Designing a nanobody against Gadiformes interleukin-17C

A tyrosine ends the chain of interleukin-17C from Gadiformes, the cod-like fishes, and marks one edge of the site studied here. The rest consists of alanine-rich strands and nearby loops. All structures and binding effects below come from calculation, and none is an experimental measurement.

Target: MSIHMFHTQLLVVLLGVSCVAVRANASHCYDEEQLEERAQKELKRLHQHFLDPKPEPAGPAAAPGGRCPVGLYAGLSSQPLHTRSISPWRYVYDTDKDRFPRRISVAECLCGGCITLRPGEDTAAEDFTYLSAAVLQHRLVLKKELCKDGRYRLVPHDQAVAVGCTCATPNY

Starting nanobody: EVQLVESGGGLVQAGGSLRLSCVASGITSKLLEMAWYRQPPGNERDWVATIMNDRTYYADSVKGRFTVSRDNAKNTLYLQMNSLEPEDTATYYCWDVNRDIWGQGTLVTVSS

This is the structural model for those sequences.
């Protein structure tokens, strides 16, 4: 960040026009039509383009309606890891029209507790002695902000993204 | 940096109602998974309710009587407690599960 300001000072002294060019890095304002293309270029330059997991299509779903799949647990050996966890999750889209990328895949925990075999029972159940907790990864995204001239700039923001769920005990 | 502060506890007669609040400060992103726990006098802390996205979960002992909710614009978690019983007497704590942060607790005493 300080390097952008340093380059701005140096270029202004040497070239007479570079101050505007250097300030176009993060604070440049664009017409709304330009935002998608400019944001994609900026995210690629910042190495912030990811291969997100896709939400599963309709079909053999992990659980109907996104409910905790205790009843299906015994038959899951061939399923993806996220559906075989005792803190299982699915992927859903998080959509924000003022963010680039507009859509991010996020993990949504399917249970509030964890799937366990209760003492003295033959079947799995949701056990609230434990909890499913989302595991967060922080990503850099770009947010659309209004400039004074009615155009928009792209501002970096740190976004916490759920990437999976883990079974945990409270730390009291 | 991030802090949770509970409020709304007090003394109430059996059959009465209270609404607890948990205000989160220092938050720059939305609350994801939040829970209420309670610690009865002389006992361990027990799970009461969880809110996760648009889903809620309740301990069997409070189902139908308690409702957890939140207002993301205010970064506030609520616990509406109805039909209170003396067995509900406890210090109630809120927990931000993802940040692993607890509030200081608010005392609820239900008299018979």
């Amino acid at each position: 960040m300080s390097i952008h300001m340093f380059h701005t000072q140096l270029l202004v002294v040497l070239l007479g026009v570079s101050c505007v060019a250097v300030r176009a890095n993060a604070s440049h304002c664009y017409d709304e039509e330009q935002l998608e293309e400019r944001a994609q270029k900026e995210l690629k330059r910042l190495h912030q383009h990811f291969l997100d997991p896709k939400p599963e299509p309709a079909g053999p779903a992990a659980a109907p309606g996104g409910r905790c799949p205790v009843g299906l647990y015994a038959g899951l050996s061939s399923q993806p890891l996220h559906t075989r966890s005792i803190s299982p999750w699915r992927y859903v889209y998080d959509t924000d029209k003022d963010r680039f990328p507009r859509r991010i895949s996020v993990a949504e925990c399917l249970c509030g507790g964890c799937i366990t075999l209760r003492p003295g029972e033959d079947t799995a159940a949701e056990d609230f002695t434990y909890l499913s907790a989302a595991v967060l990864q922080h990503r850099l995204v770009l947010k659309k902000e209004l400039c004074k001239d009615g155009r928009y700039r792209l501002v970096p923001h740190d976004q916490a993204v759920a990437v999976g769920c883990t079974c945990a005990t409270p730390n009291y | 940096e991030v802090q949770l502060v509970e409020s709304g506890g007090g003394l109430v007669q059996a059959g009465g109602s209270l609404r607890l609040s948990c205000v989160a400060s220092g938050i720059t992103s939305k609350l994801l998974e939040m829970a209420w726990y309670r610690q009865p006098p002389g006992n361990e802390r027990d799970w009461v309710a969880t809110i996760m996205n648009d889903r809620t979960y309740y301990a069997d002992s409070v189902k139908g009587r308690f409702t957890v909710s939140r207002d993301n614009a205010k970064n506030t978690l609520y616990l509406q407690m109805n039909s209170l019983e003396p067995e509900d007497t406890a210090t109630y704590y809120c927990w931000d599960v993802n940040r692993d942060i607890w509030g200081q607790g608010t005392l609820v005493t239900v008299s018979s």

Numbering is sequential along each chain, not by an antibody scheme. Initially, the binder's framework residues Y37, R45 and W102 gather around target Y172, CDR2 lies against target C109 to G112, and CDR3 reaches target L131, A133 and A134. Mutations are always in the binder. Each mutant is compared with the reference, the best design so far.

1. Problem: What does K30Y/N53Y/D100N, spanning all three CDRs, do to the starting design? Solution: Predicted affinity rises, and this mutant becomes the reference. Y53 rests against target E108, which N53 only grazed, and binder R55 gains a salt bridge to E108, though it also nears the like-charged target R90. Y30 just reaches target A160, while N100 loses the hydrogen bond D100 made to target N171. The gains around E108 may explain the result, but no mutation is tested alone.

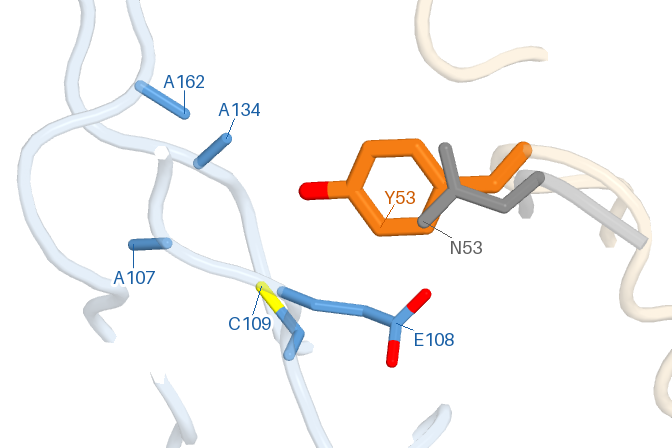
N53Y near target E108 and C109, with the old side chain gray, the new one orange and target residues blue. Throughout, dashed lines are the polar contacts of just the one model drawn; the text follows the consensus of the predictions, so the two can differ.

2. Problem: How does L32W/T50S/M52I, in CDR1 and CDR2, compare? Solution: Predicted affinity falls sharply. In the reference, M52 lies against target C109, L32 brushes target A134 and L136, and T50 brushes target L131. The mutant has no reliable pose, so its contacts cannot identify the cause.

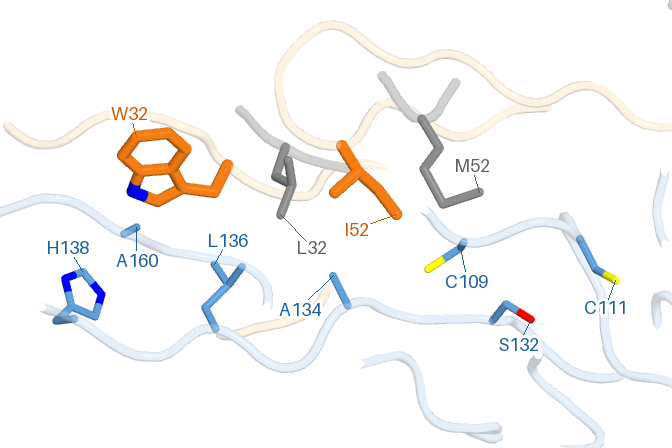
M52I and L32W near target C109, A134 and L136.

3. Problem: What follows from M52I/Y53D/N100D, in CDR2 and CDR3? Solution: The calculation strongly disfavors it and finds no dependable pose. Aspartate replaces the ring lying on target E108 with a like charge, a plausible penalty, although the other mutations may contribute.

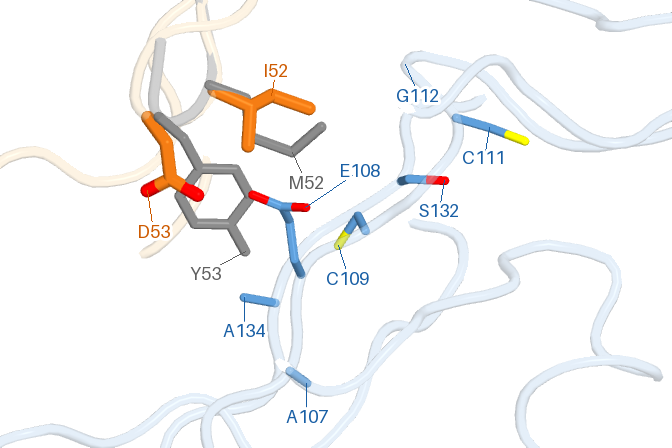
M52I and Y53D, overlaid on the reference pose, near target E108 and C109.

4. Problem: What happens with E33N/T50S/M52I, in CDR1 and CDR2? Solution: It is expected to enhance affinity and becomes the reference. E33 only skimmed the target strand, whereas N33 sits against target A133 and A134 and hydrogen-bonds to the A134 backbone. I52 moves from target C109 to the same alanines, and S50 still brushes target L131. Binder Y53 leaves target E108 for V106, L136 and a hydrogen bond to the A160 backbone. Mutant 2 also carried T50S/M52I, so their outcome depends on the accompanying CDR1 change. Plausibly, a neutral amide suits this nonpolar strand better than a carboxylate.

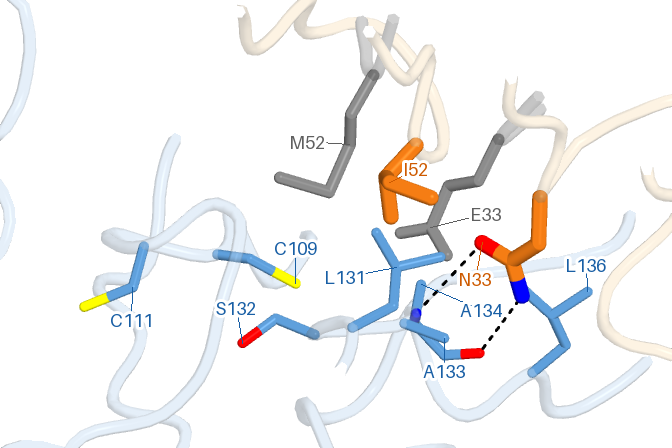
M52I and E33N near target C109, A133 and A134.

5. Problem: What is the effect of L32F/N33K/I52L, in CDR1 and CDR2? Solution: Predicted affinity drops steeply, with no trustworthy pose. L32 lay on target L136, while N33 and I52 shared target A133 and A134. A long, charged lysine may fit poorly where asparagine bonded to the backbone.

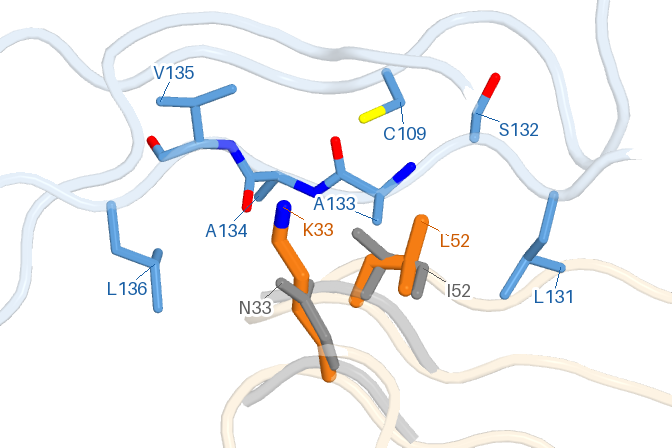
I52L and N33K, overlaid on the reference pose, near target A133, A134 and L136.

6. Problem: How does the CDR2 pair I52F/Y53E fare? Solution: It is expected to reduce affinity greatly, and its placement is uncertain. Glutamate is probably a poor substitute for a ring covering target V106, L136, V161 and A162. Phenylalanine may also be too bulky for the place I52 holds on the target alanines.

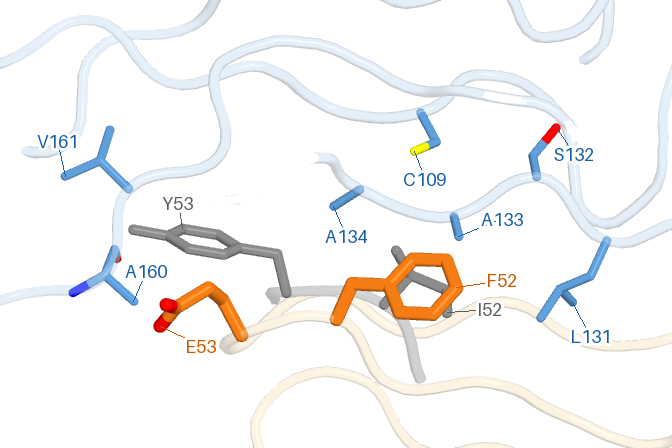
Y53E and I52F near target A133, A134, A160 and V161.

7. Problem: What does restoring two starting residues, S50T/N100D, do? Solution: The calculation strongly disfavors it, yielding no reliable pose. S50 and N100 only graze target L131 and N171, respectively, and D100 originally hydrogen-bonded to N171. The contacts do not explain so large a loss.

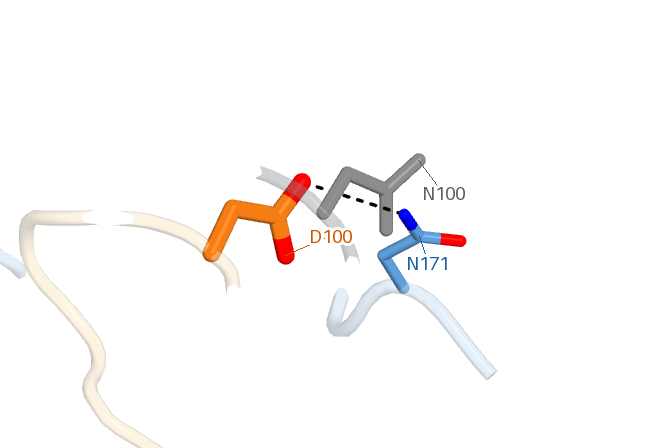
N100D beside target N171.

8. Problem: How does Y53K/N98E/N100M, in CDR2 and CDR3, compare? Solution: Predicted affinity falls far, and no pose is convincing. N98 and N100 make only slight contact with target L136 and N171. Exchanging the well-packed Y53 ring for a charged chain therefore seems the likeliest cause.

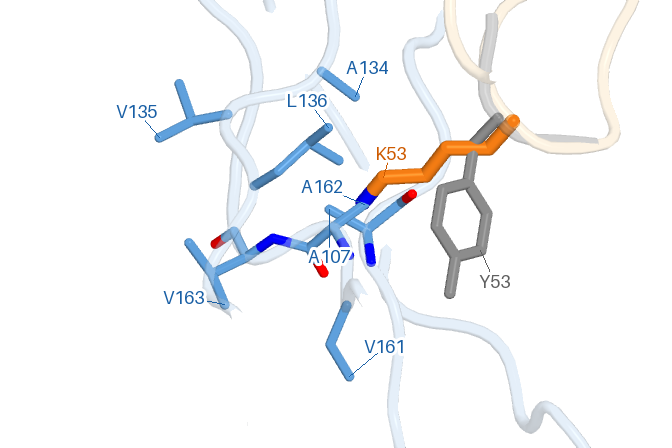
Y53K, overlaid on the reference pose, near target L136, V161 and A162.

9. Problem: What results from R55H/N100S, in CDR2 and CDR3? Solution: It is expected to reduce affinity. R55 forms a salt bridge with target E108 and hydrogen-bonds to the backbone of target G65, G66 and C109. The shorter, usually neutral H55 still touches and hydrogen-bonds to E108 but loses the salt bridge and backbone bonds. A new hydrogen bond from S100 to target N171 apparently does not compensate.

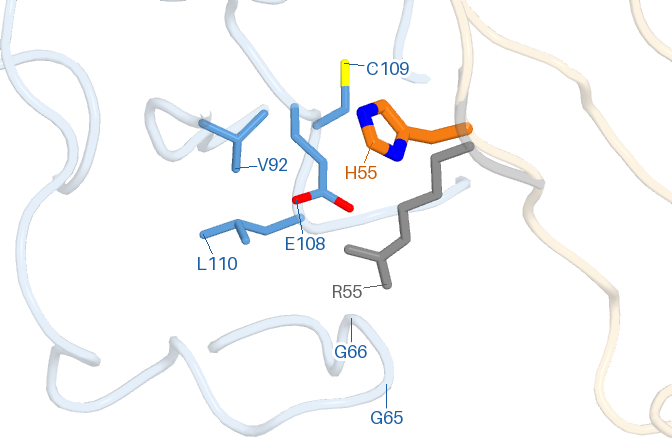
R55H near target G65, G66, E108 and C109.

10. Problem: What does N33R/W95Y, in CDR1 and CDR3, do? Solution: Predicted affinity declines sharply, leaving no credible pose. Arginine, like lysine earlier, puts a long cation where N33 met the target A134 backbone. Tyrosine offers less surface than W95 to target L131 and P170. Either could be responsible.

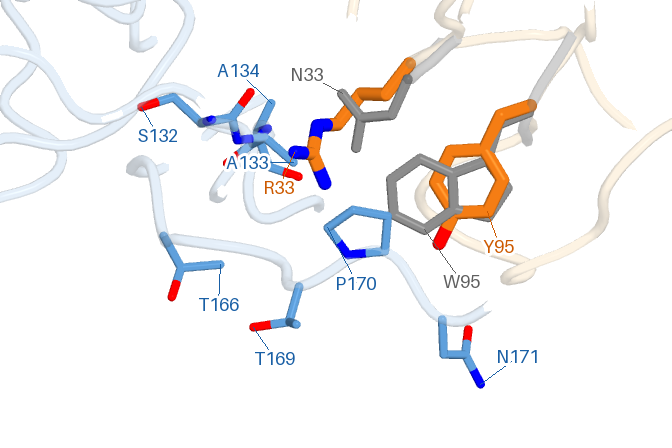
N33R and W95Y, overlaid on the reference pose, near target A133, A134 and P170.

11. Problem: How does I52S/Y57R/W95F, in CDR2 and CDR3, fare? Solution: It is heavily disfavored by the calculation, with no settled pose. Y57 lay along target C109, C111 and G112 and hydrogen-bonded to the C109 backbone. Losing that ring while shrinking I52 and W95 probably weakens packing across the site.

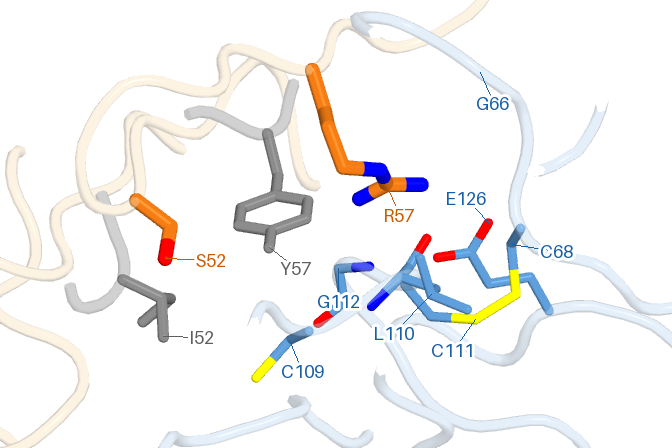
Y57R and I52S near target C109, C111 and G112.

12. Problem: What follows from N33T/N98D/N100D, in CDR1 and CDR3? Solution: A large fall in affinity is predicted, and the pose is unresolved. Threonine may not reproduce the bond from N33 to the target A134 backbone. The aspartates also add charge near target L136 and N171, so the cause stays open.

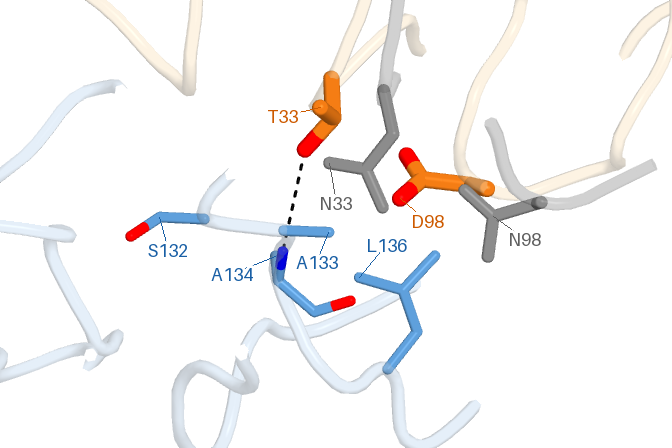
N33T and N98D near target A133, A134 and L136.

13. Problem: What is the effect of I52L/Y53D/N98D, in CDR2 and CDR3? Solution: It is expected to reduce affinity severely, again without a dependable pose. Aspartate would leave much of the nonpolar target patch under Y53 uncovered. Leucine may also fit target A133 and A134 less well than isoleucine, though neither effect is isolated.

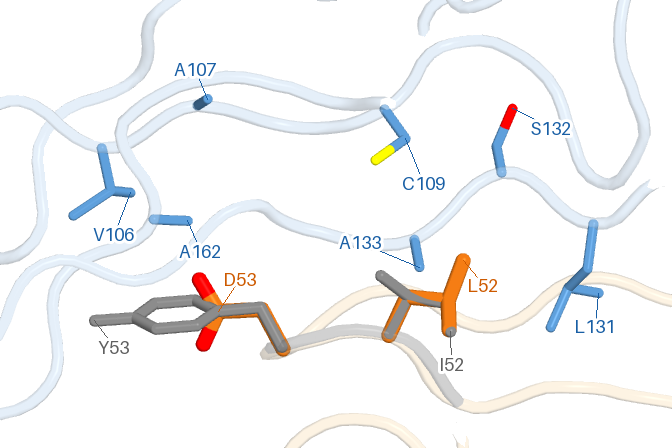
Y53D and I52L, overlaid on the reference pose, near target V106, A133 and A162.

14. Problem: How does R55V/Y57L/N98L, in CDR2 and CDR3, compare? Solution: Predicted affinity plunges, and the binder cannot be placed reliably. Valine and leucine side chains cannot supply the polar bonds that R55 and Y57 made around target E108 and C109, which may account for the loss.

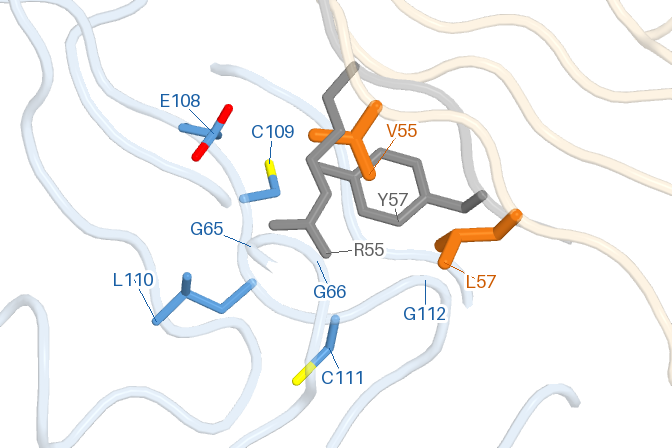
R55V and Y57L near target G66, E108, C109 and C111.

15. Problem: What happens with L32W/D54Y, in CDR1 and CDR2? Solution: Predicted affinity rises, and this mutant becomes the reference. W32 keeps the contact L32 had with target L136 and extends to A160. Neither D54 nor Y54 steadily touches the target, so the larger ring at 32 is the likelier contributor, though unproven. L32W also appeared in the disfavored mutant 2, so its surroundings seem to matter.

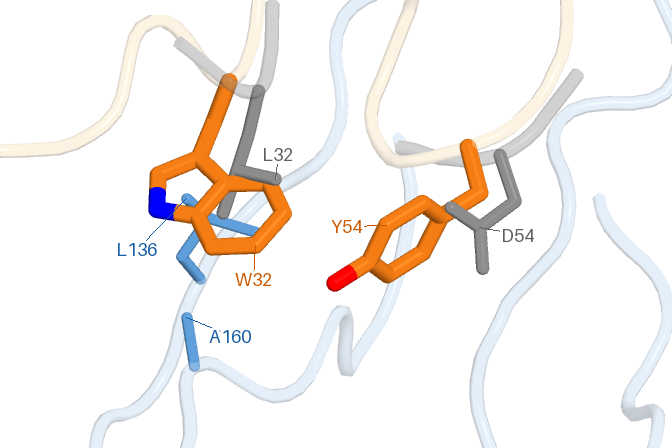
L32W and D54Y with target L136 and A160.

The best design overall is mutant 15, which carries K30Y/L32W/E33N/T50S/M52I/N53Y/D54Y/D100N. Its predicted affinity is far above that of the start, and its interface is modelled with confidence.

Final nanobody: EVQLVESGGGLVQAGGSLRLSCVASGITSYLWNMAWYRQPPGNERDWVASIIYYRTYYADSVKGRFTVSRDNAKNTLYLQMNSLEPEDTATYYCWDVNRNIWGQGTLVTVSS

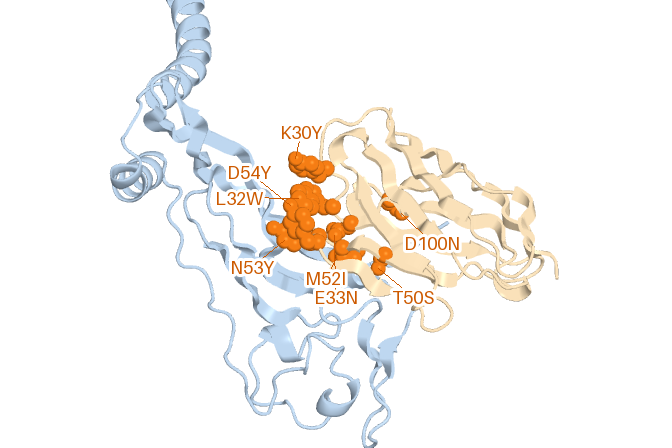
The final complex, with the target pale blue, the binder pale orange and side chains that differ from the start as orange spheres.

Against this target, the predictions favor broad aromatic side chains on the nonpolar strands: binder Y53 over target V106, L136 and A160 to A162, with W32 alongside. Target A133 and A134 suit a small neutral amide at binder 33 and isoleucine at 52. Around target E108 and C109, the calculation prefers the reach and charge of binder R55 and the ring of Y57, both hydrogen-bonding to the backbone. Binder W47 and W95 cover target L131, while Y37, R45 and W102 hold the target's tail from P170 to Y172.

The predictions argue against charge at binder 33 or 53, smaller residues at 55 or 95, loss of the ring at 57, and a return to aspartate at 100. Because every mutant combines changes, these preferences are inferences that hold best in the surroundings where they were seen.